# Case Study: A Helical Minibinder on a Bacterial Peptidase S24/S26 Domain

The target is a Peptidase S24/S26A/S26B/S26C domain-containing protein from Bacteria.

Target sequence: MSSAKAEASVDFVLVFLAREGGAWVHAASSSMAPLIQPGDQLRLGALDPASARPGMIVAFRRDGTLIVHRVLGATPAGLVTKGDALVDADAPVSAREIVARVVAIRSPGGRLMDLERRPWPQIGRVLAGVARMRRSNPTAWKALRIPFYLAAVLGR

Starting binder, 83 residues: MSELSKQKKQFKKFIKKIGKGEKISEEEIKKNKEFAKSLSSNPDSFFLVVLQAIDLDPDDLSKEEKKEMAEILQFILEELKKQ

Predicted structure:
């Protein structure tokens, strides 16, 4: 896997989720930079697709690989997702493509970021909102994402 | 130029690098984390330095947007005090 995707077999992730209640995968790319960087470990947890909300980071299968991106919202065609570092959103993600959510990040130095603890859910919701305004209000997009980037970089 | 003034200039460059999505070395992270920690007991200084580094017209932000930015910056200061 050479793109903005996690290094893991989807089948192995599904087995670990079912048996162990969670799975660790390695981040292979920088599409979710600065929060997730190549070499980080990602803790995956179960996700009922109907429970996905803007700001969550989900793992979904596409073209035989796992993609790890942020939920921006939902449409009748599926979830709208995007990598934090990418310009364009993904093609809509159907419920059957959804594999897991990311609940924690562990850096190579061993520091754990629990994405279910404050302030990460709030930051995620802000990022989802500003991603939708990038073209229409680039000033607000720049201003609101910089504190997030600083938190992610200084927190490592 | 005073040492504080040099550190502020370095931190503003760091924030601009982050905003552009440029790669940040471990040494840059270490230096700027130390500077941010030195400001953690003076939140107004920290907020001012970050705001000065953001190249935007503050009149383009709503009150809600300014409040959200301030809340995230305050969280960063609280976390830096723990380190």

No laboratory measurements stand behind this account: the structures are computed models, and every effect on binding is a computational prediction.

## M to Q at position 69, with Q to E at position 83

Relative to the current lead, here the starting binder, M to Q at position 69 together with Q to E at position 83 is predicted to weaken the association with the target. The lead stays as it was. Binder residue M69, on helix 4, rests against target residues A143 and P147; Q69 keeps only slight contact with A143, L144 and P147. In the loop after that helix, Q83 has faint contact with R111 and L154, while E83 forms a salt bridge with R111. A plausible reason is that polar glutamine suits this nonpolar patch less well than methionine, but the pair was made together and the loss cannot be assigned to either replacement.

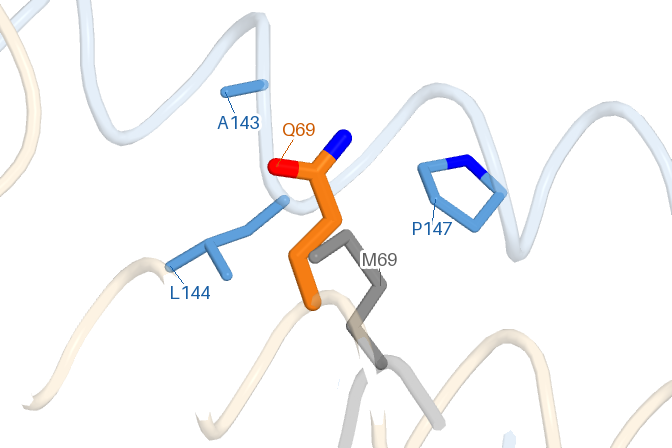
M to Q at position 69 beside target residues A143, L144 and P147, with the old side chain in gray, the new one in orange and the target's residues in blue. Only one of the repeated predictions is pictured each time, with dashes for its possible hydrogen bonds; the text goes by what most predictions agree on, which may be fewer bonds.

## D to E at position 60

According to the prediction, the D to E variant at position 60 binds the target about as well as the current lead, which is kept. D60 sits in the loop before helix 4 and lies against the target's T139. E60 makes the same contact. The two side chains carry the same negative charge and differ by one methylene group, which probably explains why so little changes.

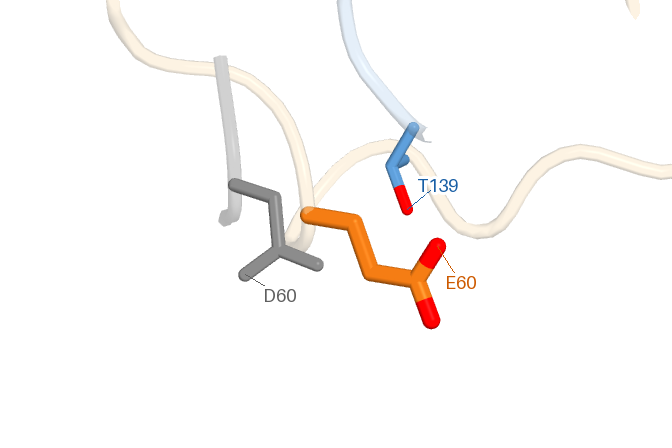
D to E at position 60, shown with target residue T139.

## F to V at position 75

Binding-wise, the F to V variant at position 75 is predicted to be essentially unchanged, and F75 remains in the lead. This helix 4 residue touches the target's P119, and the smaller V75 still does. Elsewhere, binder I72 gains contact with V126, and binder E78 forms a salt bridge with R118 on the target. These additions may offset the loss of the larger aromatic side chain, though the prediction does not separate the two effects.

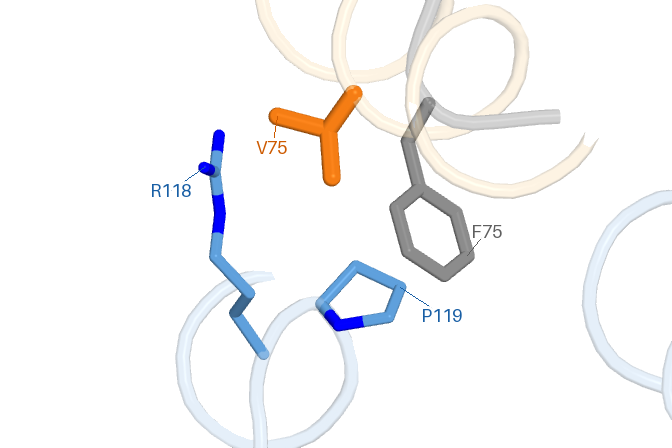
F to V at position 75, shown with target residues R118 and P119.

## I to W at position 76

Following I to W at position 76, the target is predicted to be bound worse than by the current lead, so I76 is retained. On helix 4, I76 packs against L150 and A151 of the target. The model does not place W76 reliably, so its contacts cannot be read. Tryptophan is much larger than isoleucine and may not fit the space that I76 fills, but this remains an inference from size alone.

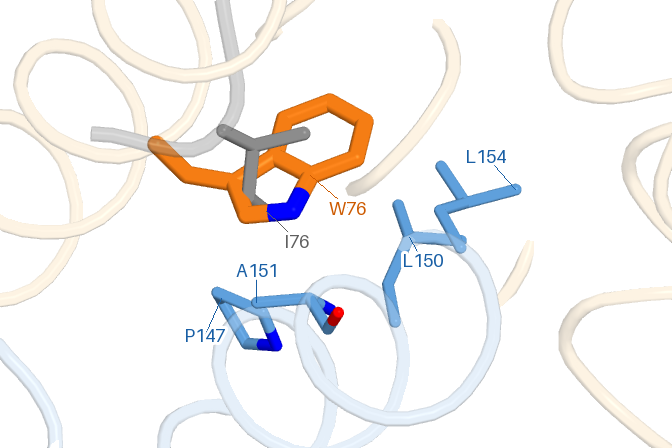
I to W at position 76, shown with target residues P147, L150, A151 and L154.

## E to W at position 68

Relative to the current lead, E to W at position 68 is predicted to leave the association with the target about the same. The lead keeps E68. That helix 4 residue has only glancing contact with V126 and L144 on the target, whereas W68 packs against M133 and L144. Binder I54 also gains contact with A143. The extra nonpolar contact is plain in the model, yet it brings no predicted gain, and the contacts do not say why.

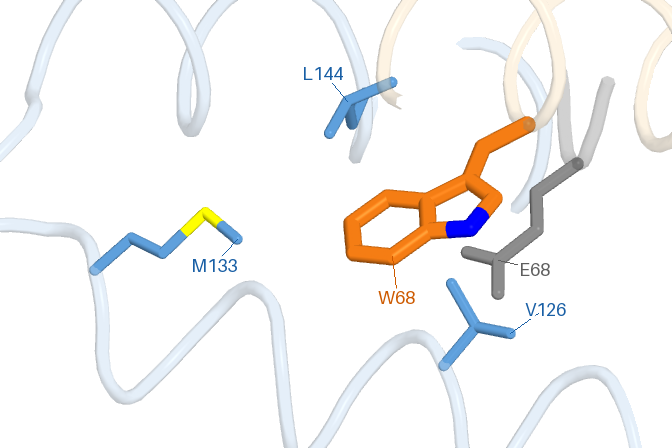
E to W at position 68, shown with target residues V126, M133 and L144.

## Q to Y at position 83

According to the prediction, the Q to Y variant at position 83 binds the target worse than the current lead, and Q83 stays. In this loop, Q83 lies lightly against R111 and L154 of the target. Y83 has no dependable position in the model, so there is no new set of contacts to compare. Tyrosine is bulkier than glutamine, and its ring may be hard to accommodate here; the model offers no firmer explanation.

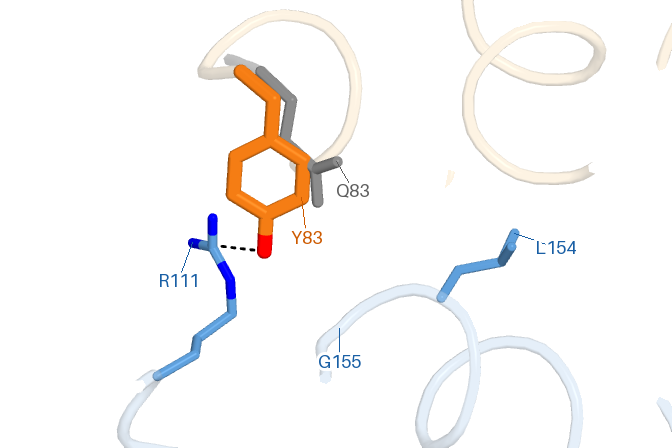
Q to Y at position 83, shown with target residues R111, L154 and G155.

## K to V at position 23

Binding-wise, the K to V variant at position 23 is predicted to be greatly improved. It becomes the current lead, and V23 is carried forward. K23, in the loop between helices 1 and 2, has no stable contact with the target. V23 packs against Q37 and P38. Nearby, the backbone of binder I24 now hydrogen-bonds to Q37, and the I24 side chain meets V153; binder I15 also reaches I146. Two contacts disappear, L61 with A143 and L73 with P147. A likely reason for the gain is that a compact nonpolar side chain can rest on P38, where the charged lysine found no partner.

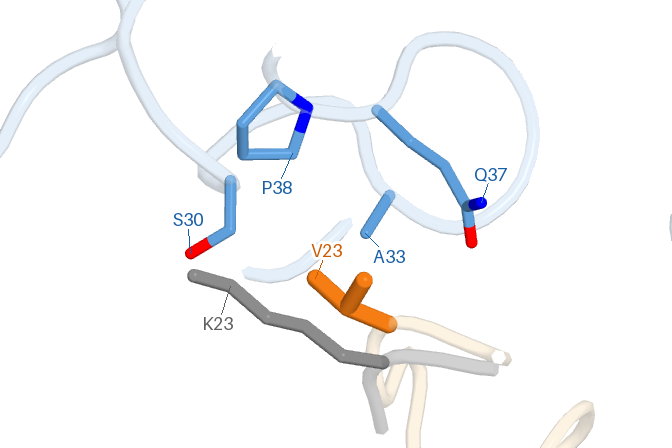
K to V at position 23, with the old binder laid onto the new pose, near target residues S30, A33, Q37 and P38.

## K to W at position 33

Following K to W at position 33, the target is predicted to be bound far worse than by the current lead, which therefore keeps K33. On helix 2, the K33 side chain hydrogen-bonds to the backbone of the target's L154 and also packs against that residue, despite lying close to the like charge of R111. W33 is not placed with any certainty. Tryptophan cannot reproduce lysine's charged, flexible chain, and losing the polar link to L154 may account for part of the large drop.

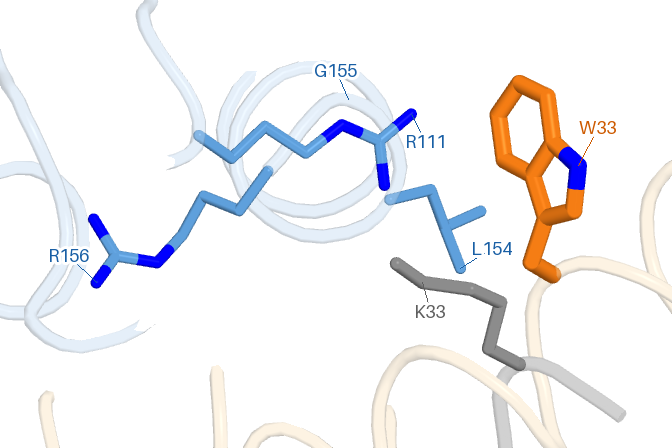
K to W at position 33, shown with target residues R111, L154, G155 and R156.

## V to T at position 23

Relative to the current lead, V to T at position 23 is predicted to weaken the association with the target, and V23 is kept. V23 touches both Q37 and P38; T23 holds on to Q37 but loses P38. Binder L61 regains A143, while three contacts go: I15 with I146, I54 with A143, and a hydrogen bond from E71 to Q122. Threonine is close to valine in size but carries a hydroxyl group, so the result suggests that polarity is less welcome beside P38.

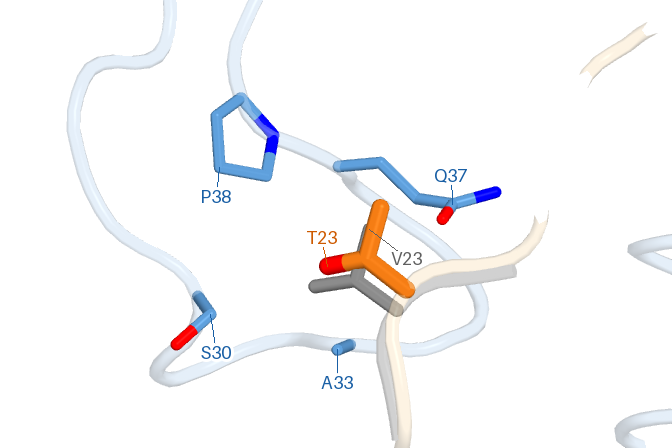
V to T at position 23, shown with target residues S30, A33, Q37 and P38.

## I to D at position 29, with E to I at position 68

According to the prediction, the variant with I to D at position 29 and E to I at position 68 binds the target far worse than the current lead. Neither replacement is kept. I29, on helix 2, packs against V153 of the target, while E68, on helix 4, only grazes Q122, V126 and F148. Both D29 and I68 lack stable target contacts, and the whole binder shifts in the model. Binder F14 loses L150 and L154, and K33 moves to R156. Placing a charged aspartate where isoleucine met V153 is a plausible cause, but the two changes are not separated.

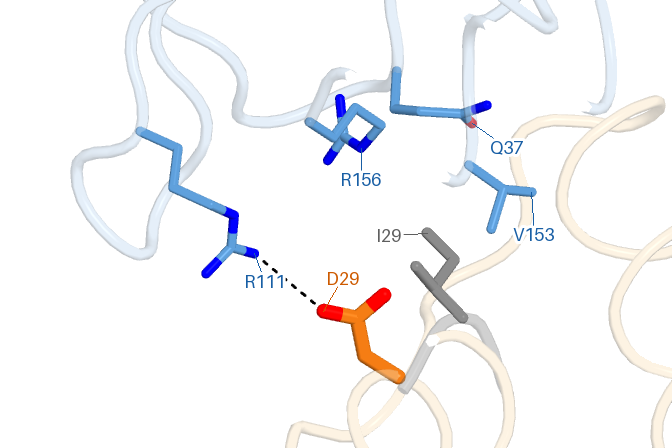
I to D at position 29, shown with target residues Q37, R111, V153 and R156.

## I to V at position 72

Binding-wise, the I to V variant at position 72 is predicted to be impaired, and the lead retains I72. This helix 4 residue packs against P119, I123 and F148 of the target. V72 meets P147 and F148 instead, giving up P119 and I123. Valine is one methylene group shorter than isoleucine, and that smaller reach probably leaves this nonpolar surface less well covered.

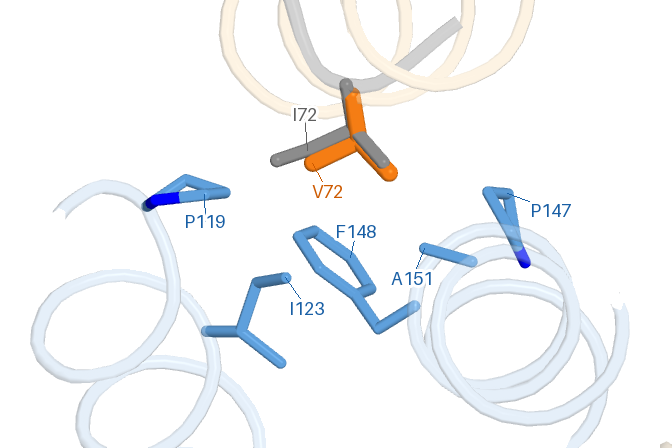
I to V at position 72, shown with target residues P119, I123, P147, F148 and A151.

## L to I at position 56, with E to F at position 68

Following L to I at position 56 and E to F at position 68, the target is predicted to be bound better than by the current lead. Both replacements are carried forward in the new lead. In the loop before helix 4, L56 brushes A140 and A143, while I56 packs against T139, K142 and A143. On helix 4, E68 has only light contact with Q122, V126 and F148; F68 packs against V126 and L144. Some contacts are lost, including the K33 hydrogen bond to the L154 backbone. More nonpolar contact at both sites is a reasonable explanation, but how much each contributes is unknown.

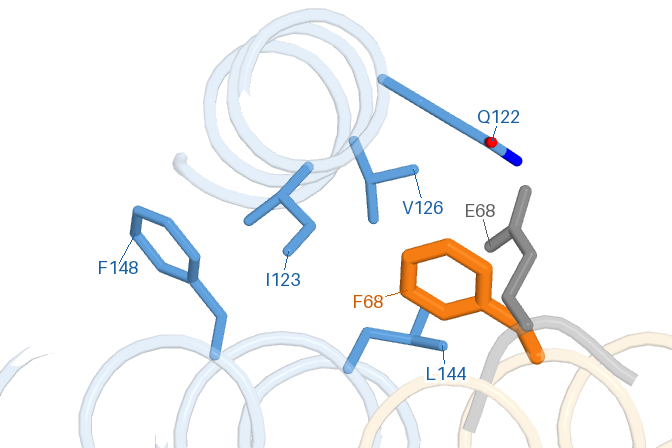
E to F at position 68, shown with target residues Q122, I123, V126, L144 and F148.

## V to Q at position 50, with I to V at position 72

Relative to the current lead, V to Q at position 50 together with I to V at position 72 is predicted to weaken the association with the target. The lead is unchanged. On helix 3, V50 barely meets L150, while Q50 packs against I146 and L150. On helix 4, I72 packs against P147 and F148, and V72 keeps only F148. The salt bridge between binder E26 and target R156 is also lost. The shorter valine at 72 was unfavorable on its own in an earlier lead, so it may contribute here; the effect of Q50 remains unresolved.

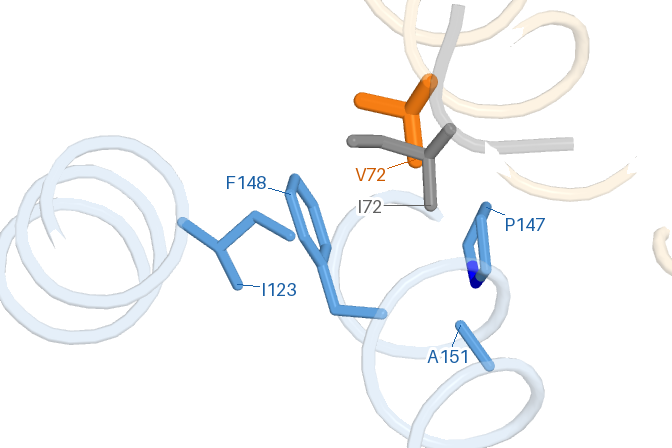
I to V at position 72, shown with target residues I123, P147, F148 and A151.

## Q to E at position 83

According to the prediction, the Q to E variant at position 83 binds the target about as well as the current lead, and Q83 stays. In this lead, Q83 packs against R111, and its side chain hydrogen-bonds to the backbone of L154. E83 instead forms a salt bridge with R111, while binder K33 takes up a hydrogen bond to the L154 backbone. F75 loses A151 and L80 loses L154. The new charge pairing may roughly balance what is given up.

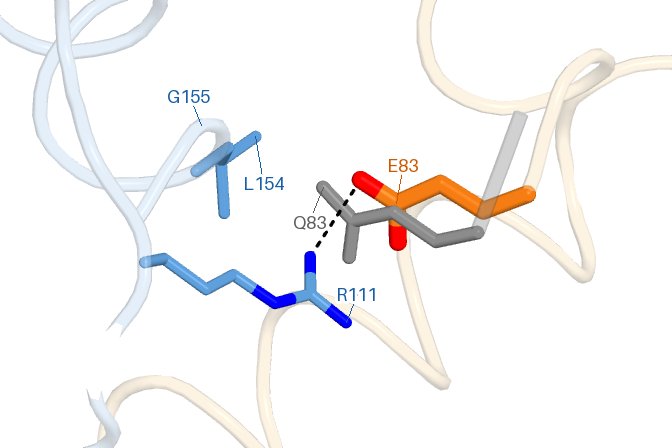
Q to E at position 83, shown with target residues R111, L154 and G155.

## E to M at position 65

Binding-wise, the E to M variant at position 65 is predicted to be improved. It becomes the current lead, with M65 carried forward. On helix 4, E65 packs against the target's L144; M65 touches both A140 and L144. Binder L61 loses A143 in exchange. Methionine is uncharged and nonpolar, which probably suits these two nonpolar neighbors better than glutamate does.

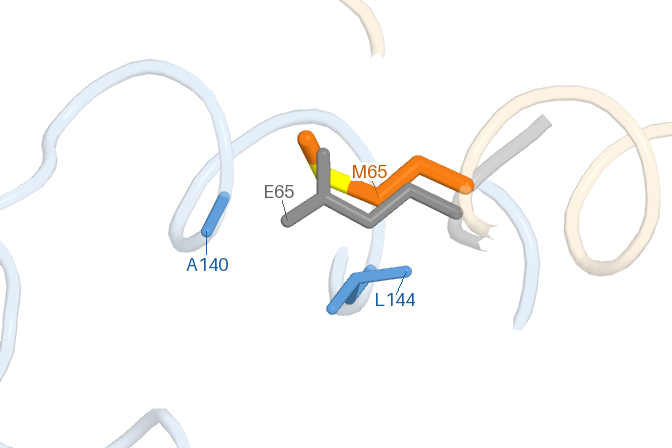
E to M at position 65, shown with target residues A140 and L144.

## E to L at position 26, with F to L at position 46

Following E to L at position 26 and F to L at position 46, the target is predicted to be bound worse than by the current lead, so neither is adopted. E26, on helix 2, forms a salt bridge with R156 of the target, and L26 makes no lasting contact. F46, on helix 3, only skims L150, and L46 loses even that. Losing a charge pair is the clearest change, since leucine cannot answer arginine's charge, but the paired replacements leave the cause open.

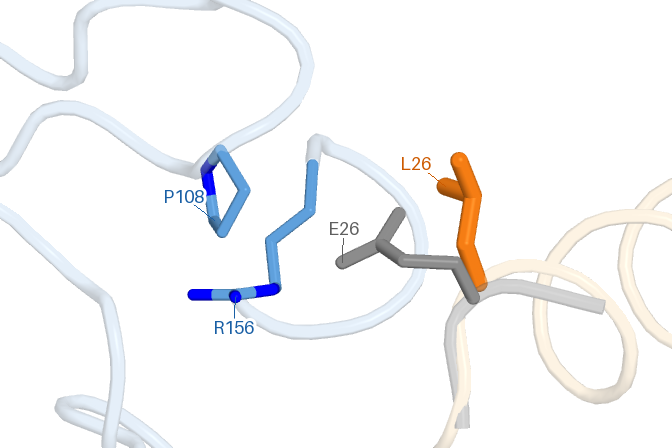
E to L at position 26, shown with target residues P108 and R156.

## F to L at position 14

Relative to the current lead, F to L at position 14 is predicted to leave the association with the target about the same, and F14 is retained. On helix 1, F14 packs against L150, V153 and L154; L14 touches all three only lightly. Binder I18 gains P34 and I146, and I15 gains I146, while the hydrogen bond from the backbone of G19 to R145 is lost. Leucine is smaller but still nonpolar, and the new contacts nearby may compensate.

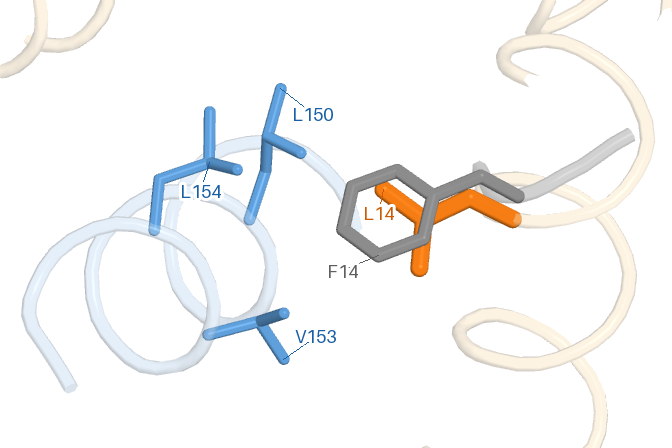
F to L at position 14, shown with target residues L150, V153 and L154.

## The final design

The best design overall is the lead that carries V23, I56, M65 and F68. It is predicted to bind far better than the starting binder.

Final binder: MSELSKQKKQFKKFIKKIGKGEVISEEEIKKNKEFAKSLSSNPDSFFLVVLQAIDIDPDDLSKEMKKFMAEILQFILEELKKQ

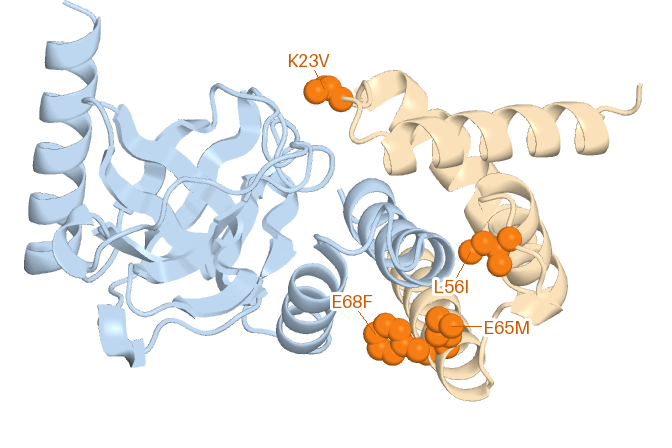
The whole final complex, with the target in pale blue, the binder in pale orange and the side chains that differ from the start as orange spheres.

## What this target wants from a binder

The predictions favor a largely nonpolar binder surface against the target's helical stretch from A140 to L154, with a few polar contacts at its edge. Position 23 gives the clearest lesson: a compact nonpolar valine beside Q37 and P38 is strongly preferred to lysine, and threonine does not match it.

Along helix 4, the predictions favor methionine at 65, against A140 and L144, and isoleucine at both 72 and 76. Valine at 72 is unfavorable alone and again in a pair, while tryptophan at 76 is also unfavorable. Methionine at 69 looks worth keeping, though glutamine was tried there only alongside another change.

Position 68 calls for more caution. Phenylalanine belongs to an improved pair with isoleucine at 56, tryptophan alone makes little difference, and isoleucine appears in a pair that fares far worse. Nonpolar character alone is therefore no guarantee there, and the separate value of I56 is unknown.

At the polar edge, lysine at 33 is strongly favored over tryptophan, even with R111 close by. Position 83 accepts glutamine or glutamate about equally in a later lead, but tyrosine is unfavorable. Glutamate at 26, paired with the target's R156, and isoleucine at 29, against V153, are sensible to preserve, although their replacements were tested only in combination.

Some positions are more forgiving: aspartate or glutamate at 60, phenylalanine or valine at 75, and phenylalanine or leucine at 14 give similar predictions. What the predictions advise against is a bulky aromatic at 33, 76 or 83, a shortened side chain at 72, and added polarity at 23. Aspartate at 29 is best avoided too, with the doubt that comes from a paired change.